The binder covers a largely helical face of a glutaredoxin from Flavonifractor plautii, along with a neighbouring strand and nearby loops. It is a minibinder of 64 residues.

Target sequence: MAIKVYGSNICPGTMRFVSILTAHGIMPQFINVTGSIDHLKEFITFRDTSPLYDGMRGSGAIGFPLVQLEDGTYTRDVNTVLAGLGIDEKMEFSK

Starting binder: MSAYERLRRAIEEVEEKTKSPKGREKARAFLGFIEFLEESGVEFDEDQFDFLLQIMKEELEKNQ

Backbone model:
């Protein structure tokens, strides 16, 4: 029962999040949205309607990573995910 | 040498030189992730591999 991480290998936030998980022995199922048209369609379909992307649709921002937890719920709040896994490390936005 | 081979070798060097069992475990986990990316056919250009290597080194330098 792995968490799923939707993102892209060219997205710095995706790669840092997956790398933090890896460093703490947690191997997510990485869904590389830019590597498969089916994964891209899956992500866009979710992004088109999900409240997690309210205010972002139409802006050009993509919203990676998207995390699906083991219970099937989705979040974009990577720091809450890290805390819930007992990882005392946080990602920060920077310019 | 391919970008994947360079990335793999850099992390193998960290694994060999680290004195911490936890640090070696992290390095081994990163080697597994690198193998996963390569087997999945993920394509990087050289700058993208350099970025990934930098992220992995940063995580390996953090204490637990």
């Amino acid at each position: 029962m792995a968490i799923k991480v939707y993102g892209s290998n060219i997205c710095p936030g995706t790669m840092r999040f997956v790398s933090i998980l890896t460093a703490h022995g947690i191997m997510p199922q990485f869904i590389n949205v830019t590597g498969s048209i089916d994964h891209l369609k899956e992500f866009i379909t979710f992004r088109d309607t999900s409240p997690l992307y309210d205010g972002m649709r139409g802006s050009g921002a993509i919203g990676f990573p998207l995390v699906q937890l083991e219970d099937g719920t989705y979040t974009r709040d990577v720091n809450t995910v890290l805390a819930g896994l007992g990882i005392d490390e946080k990602m920060e936005f920077s310019k | 040498m391919s970008a994947y081979e360079r990335l793999r070798r850099a992390i193998e060097e960290v694994e060999e030189k680290t004195k911490s069992p936890k640090g070696r475990e992290k390095a081994r986990a990163f080697l597994g992730f690198i193998e996963f990316l390569e087997e999945s056919g993920v394509e990087f250009d050289e700058d993208q591999f350099d970025f990934l290597l930098q992220i992995m080194k940063e995580e390996l330098e953090k204490n637990q």

All the structures and outcomes here come from computation, and none has been measured in an experiment.

At the start, the binder's second helix lies against target M15, V18, S19, T22, A23 and F30. The following loop meets target N9, and the third helix runs past target I10, P12, M15, R16, S19 and I20, ending near target E89. Each variant is built on, and compared with, the best design so far, called the baseline. Changes always refer to the binder.

How do E58F and E59L change affinity for the target? They probably leave it about the same, so the baseline stays. In the third helix, F58 gives up the glutamate's salt bridge to target R16 and finds no lasting partner. L59 keeps the contacts with target S19 and I20, adds A23, and removes a negative charge near target E89. Losses and gains may cancel.

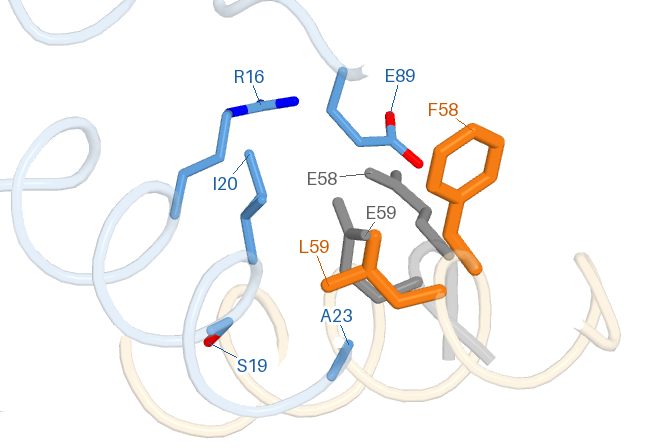
E58F and E59L beside target R16, S19, I20, A23 and E89, with old side chains gray, new ones orange and target residues blue. Here and below, any dashes link polar atoms that lie close in one sampled model; the text goes by what most predictions agree on, which may be fewer bonds.

Good or bad for binding: F36R with E59D? Very bad, by prediction, and the model cannot settle on a bound arrangement. Arginine puts a charge where a ring met target F30. Aspartate keeps the charge at 59 but has less reach toward target S19 and I20. Either could be responsible.

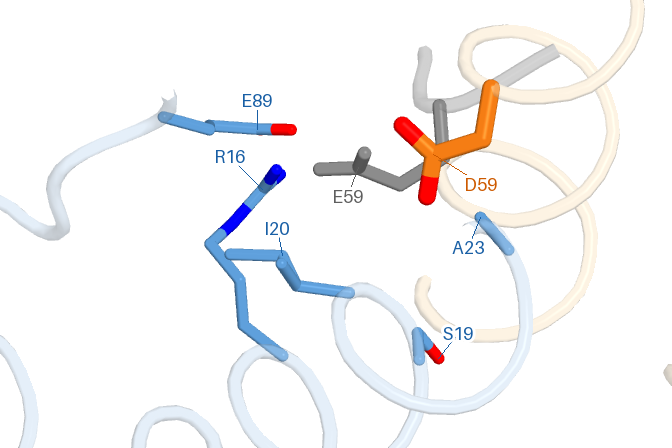
E59D with target R16, S19, I20, A23 and E89.

How does a variant with A29H, F30T, F33Q and E58D compare with the baseline? It is predicted to fall far short, with no reliable placement on the target. Binder F30 covered target S19, T22 and A23, while F33 covered M15 and V18. Replacing both rings with smaller polar groups plausibly strips away much of the nonpolar interface, though the bulkier residue by target T22 and the shorter acid by R16 may contribute.

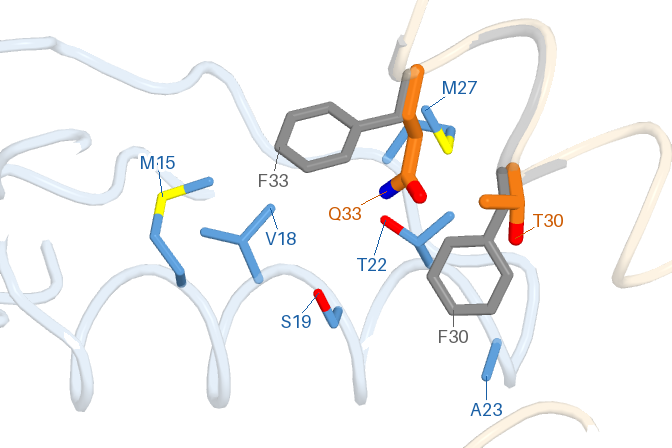
F30T and F33Q, laid onto the baseline pose, near target M15, V18, S19, T22 and A23.

What do D47E and F51W do to affinity? They probably raise it, and both enter the baseline. Position 47 stays off the target with either acid. F51 touched only target P12, whereas the larger tryptophan spans I10, P12 and M15. That broader cover is the likely benefit, though it is not tested alone and the binder's loop loses some contact with target N9.

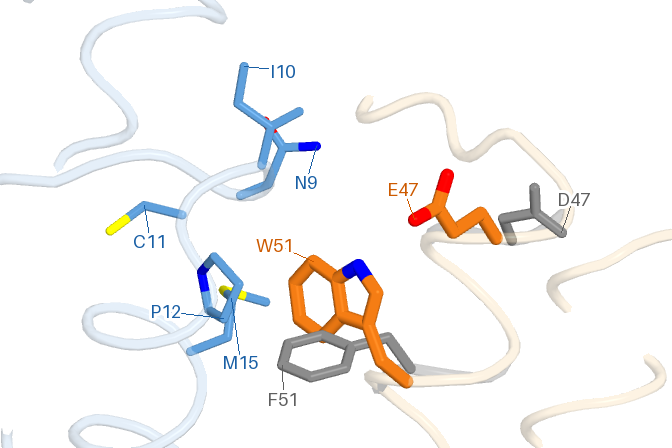
D47E and F51W, with target N9, I10, C11, P12 and M15.

Are W51V and E59W good or bad for binding? The prediction is very bad, with no dependable complex. Valine is probably too short to span target I10, P12 and M15. Tryptophan at 59 may crowd S19 and I20, and it cannot make the salt bridge that E59 forms with target R16 in this baseline.

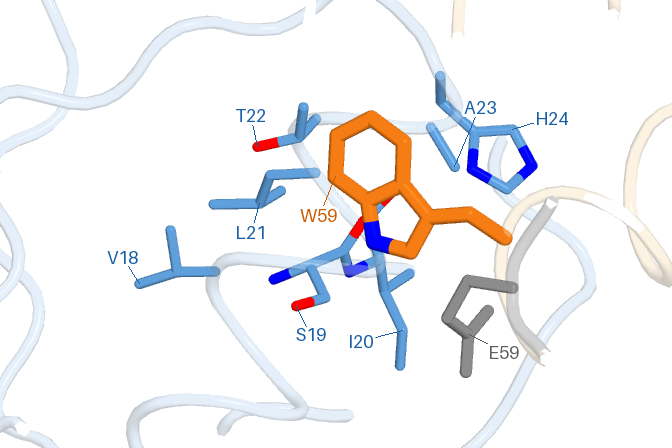
E59W, overlaid on the baseline pose, near target S19, I20, T22 and A23.

Where does L52M with K62N stand against the baseline? Far below it in predicted affinity. Methionine still touches target M15, as leucine did. Near the binder's end, K62 lay against target E89 and formed a salt bridge, which asparagine reduces to a hydrogen bond. The lost charge pairing may matter, as may methionine's greater flexibility.

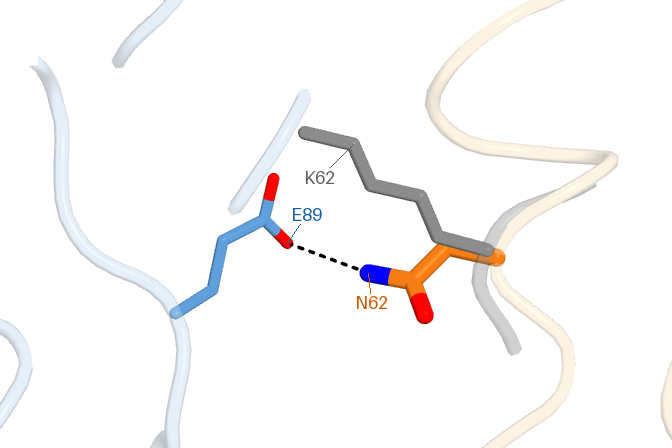
K62N beside target E89.

How is affinity affected by F36V and L37N? It probably drops sharply, and the binder has no convincing position. Both original side chains in the second helix rested on target F30, and L37 also reached M15. A short valine and a polar asparagine would be expected to cover that greasy surface poorly.

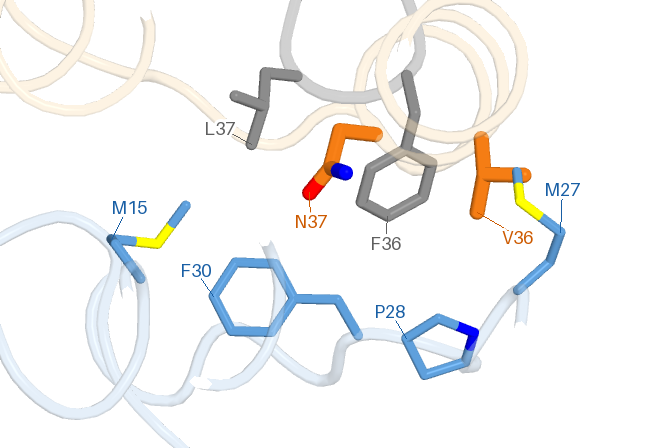
F36V and L37N with target M15, M27, P28 and F30.

Good or bad for binding: F36L with V42Y? Very bad, the model suggests. Leucine lets go of target F30. In the loop, tyrosine keeps valine's contact with target N9 and extends to N32 and G35. The contacts do not fully explain so large a drop, but touching more of the target is evidently no guarantee of a gain.

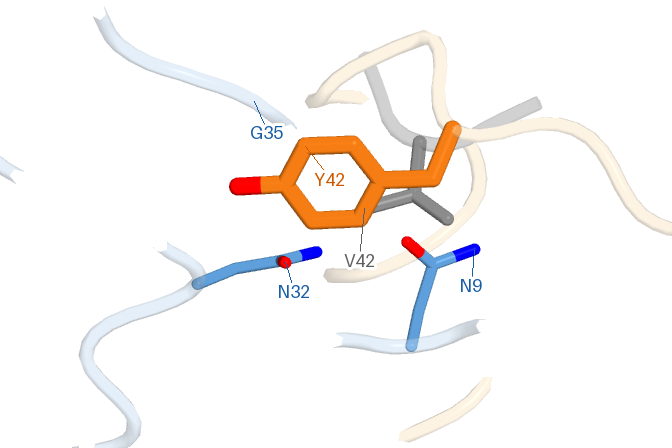
V42Y with target N9, N32 and G35.

How does the F36Q and W51D variant measure up? It is predicted to fall short of the baseline. Glutamine only grazes target M27, P28 and F30, and aspartate loses tryptophan's hold on I10, P12 and M15. A new hydrogen bond from binder S40 to target N32 apparently does not compensate.

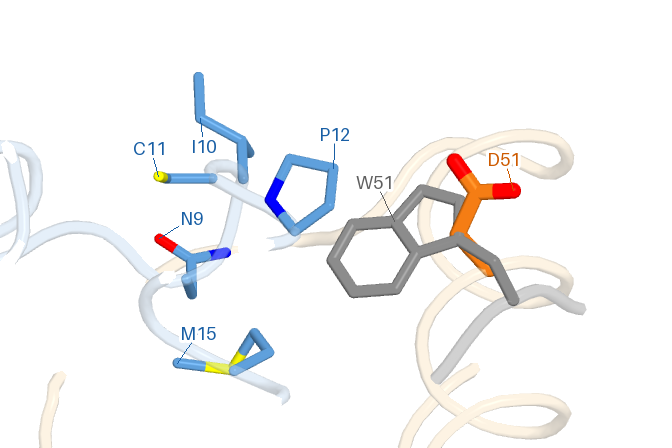
W51D with target N9, I10, C11, P12 and M15.

How do L37F and Q48Y change affinity? They probably lower it a great deal. F37 meets target M15 and F30 just as leucine did, but Y48 gives up glutamine's contact with I10 and only brushes P12. The binder shifts, and E59 loses its salt bridge to target R16. One or both rings may be too bulky for the original fit.

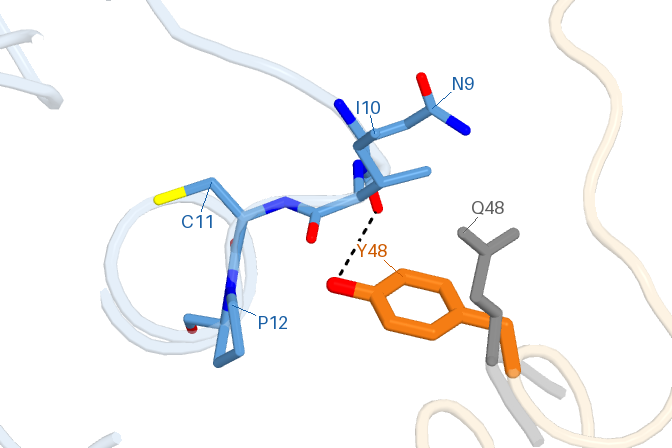
Q48Y with target N9, I10, C11 and P12.

Is L52M with E58L good or bad for binding? Very bad in the prediction, which yields no trustworthy binding geometry. Leucine at 58 removes the salt bridge to target R16, although an earlier variant lost that bridge at no net cost. Suspicion therefore falls on methionine against target M15, shared with another large drop but never tested alone.

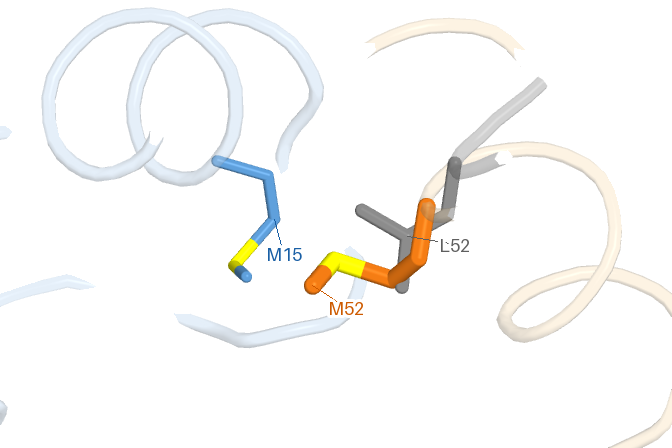
L52M beside target M15.

How do F36I, E39K, W51F and I55V together compare with the baseline? Their predicted affinity is lower. Isoleucine leaves target F30 and just skims M27, while F51 keeps only P12 from tryptophan's wider footprint. V55 still meets target R16, and position 39 stays clear of the target. Reduced cover at 36 and 51 is a plausible cause.

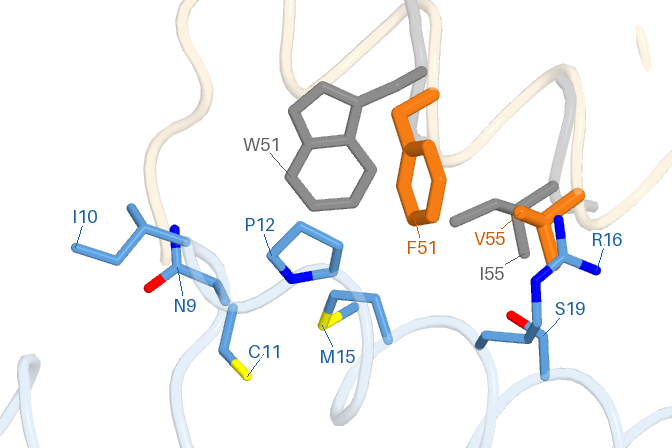
W51F and I55V with target I10, P12, M15, R16 and S19.

What happens to affinity with S40Q and L52F? It probably rises, and the pair is carried forward. Neither serine nor glutamine at 40 holds a steady contact here. F52 meets target M15, as leucine did, so the gain may come from closer fit: a broad, rigid ring is a favourable partner for methionine's sulfur.

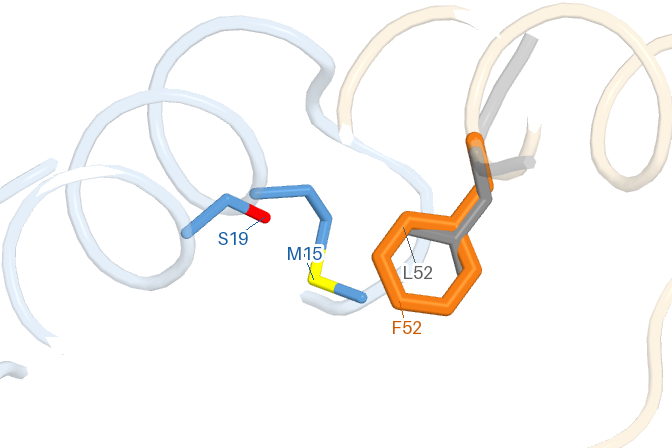
L52F with target M15 and S19.

Good or bad for binding: G23A, A29N, F36K and W51E? Good, by prediction, and all of them join the baseline. Where alanine hardly reached the target, N29 lies against T22 and hydrogen bonds to its backbone. Binder Q40 now bonds to the backbone of target F30, binder F33 moves from M15 toward T22, and V42 reaches target N32. Binder A23 makes no contact, but may steady the helix better than glycine.

Meanwhile K36 leaves target F30, and E51 retains only P12. The new hydrogen bonds may outweigh those losses, though no single change can take the credit. In this setting, neither 36 nor 51 has to be aromatic.

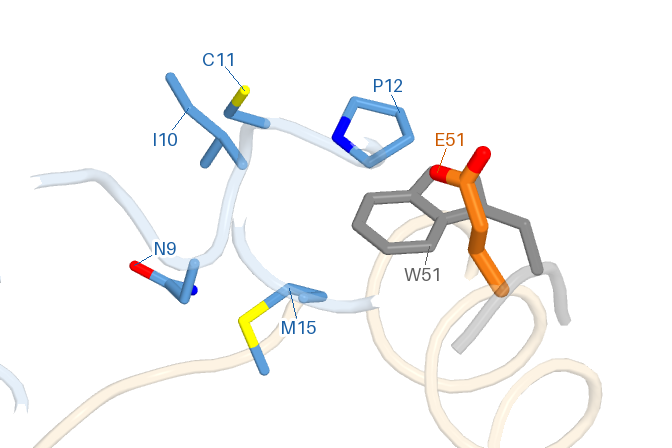
W51E with target N9, I10, C11, P12 and M15.

How does E51F with F52L compare with this baseline? It is expected to bind less well. Both changes restore starting residues, and their partners remain target P12 and M15. Elsewhere, binder F33 regains M15 but loses target F30, and V42 loses N32. The result fits a preference for phenylalanine at 52, though 51 changes too.

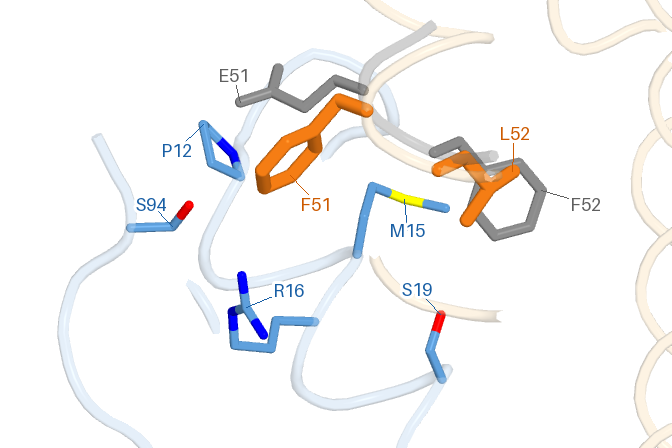
E51F and F52L with target P12, M15, R16 and S19.

How do F33D and L37H change affinity? They probably lower it severely, leaving no well-defined complex. Binder F33 covered target V18, T22, M27 and F30, with L37 also against F30. An acid and a polar ring would be costly to bury on such a nonpolar patch.

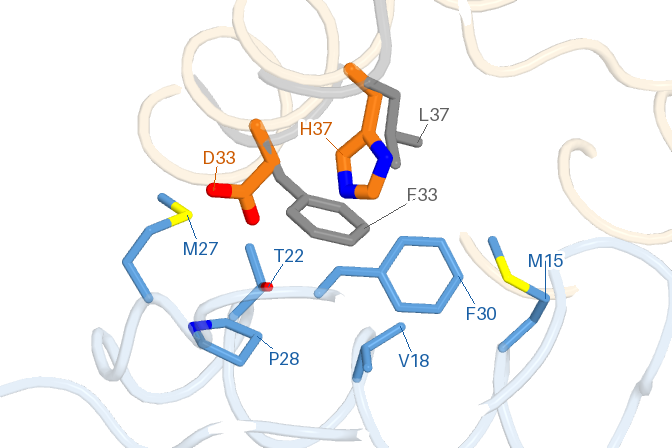
F33D and L37H, laid onto the baseline pose, with target V18, T22, M27 and F30.

Good or bad for binding: F44Y with E59R? Very bad, according to the model. Tyrosine keeps the loop's contact with target N9. Arginine still meets S19 and I20 and turns a like-charge encounter with target E89 into a salt bridge, while binder F33 loses target T22. The contacts leave the size of the drop unexplained, although arginine near target R16 or a poorly accommodated tyrosine hydroxyl could contribute.

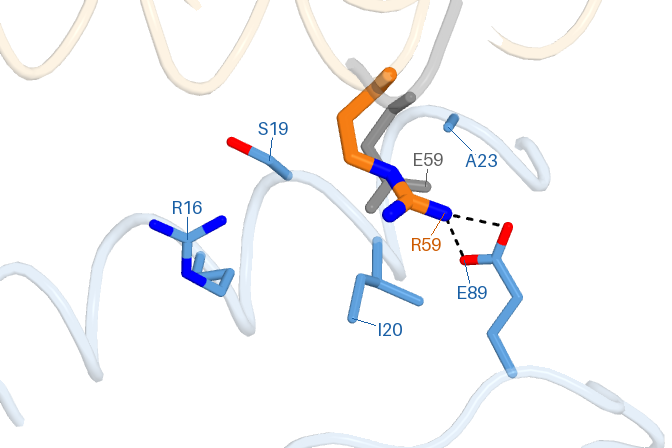
E59R with target R16, S19, I20, A23 and E89.

The best design overall carries G23A, A29N, F36K, S40Q, D47E, F51E and L52F. It is predicted to bind far better than the start, with a confidently modelled interface.

Final binder: MSAYERLRRAIEEVEEKTKSPKAREKARNFLGFIEKLEEQGVEFDEEQFDEFLQIMKEELEKNQ

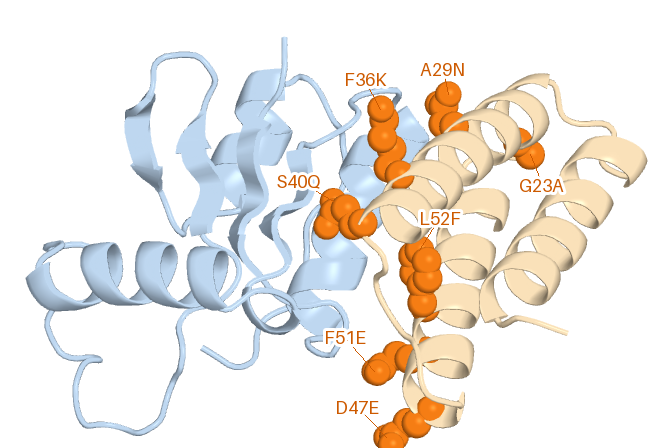
The final complex, with the target pale blue, the binder pale orange and side chains that differ from the start as orange spheres.

The predictions favor a nonpolar centre on the binder: phenylalanine at 30 over target S19, T22 and A23, phenylalanine at 33 over V18, T22, M27 and F30, leucine at 37 against target F30, and phenylalanine at 52 with I55 against M15. Around it, they favor N29 and Q40 bonding to the target's backbone, V42 and F44 beside target N9, and Q48 against I10. The best design also pairs E58 with target R16 and K62 with E89, though the former bridge appears replaceable. Position 59 seems to suit a medium-length side chain, glutamate or leucine, and the choices at 36 and 51 depend on their surroundings.

The predictions disfavor polar replacements at 30, 33 and 37, methionine at 52, new aromatic bulk at 37, 42 or 48, and aspartate, tryptophan or arginine at 59. Because changes always came in groups, these are leads about individual positions, with firmer support for the combinations actually modelled.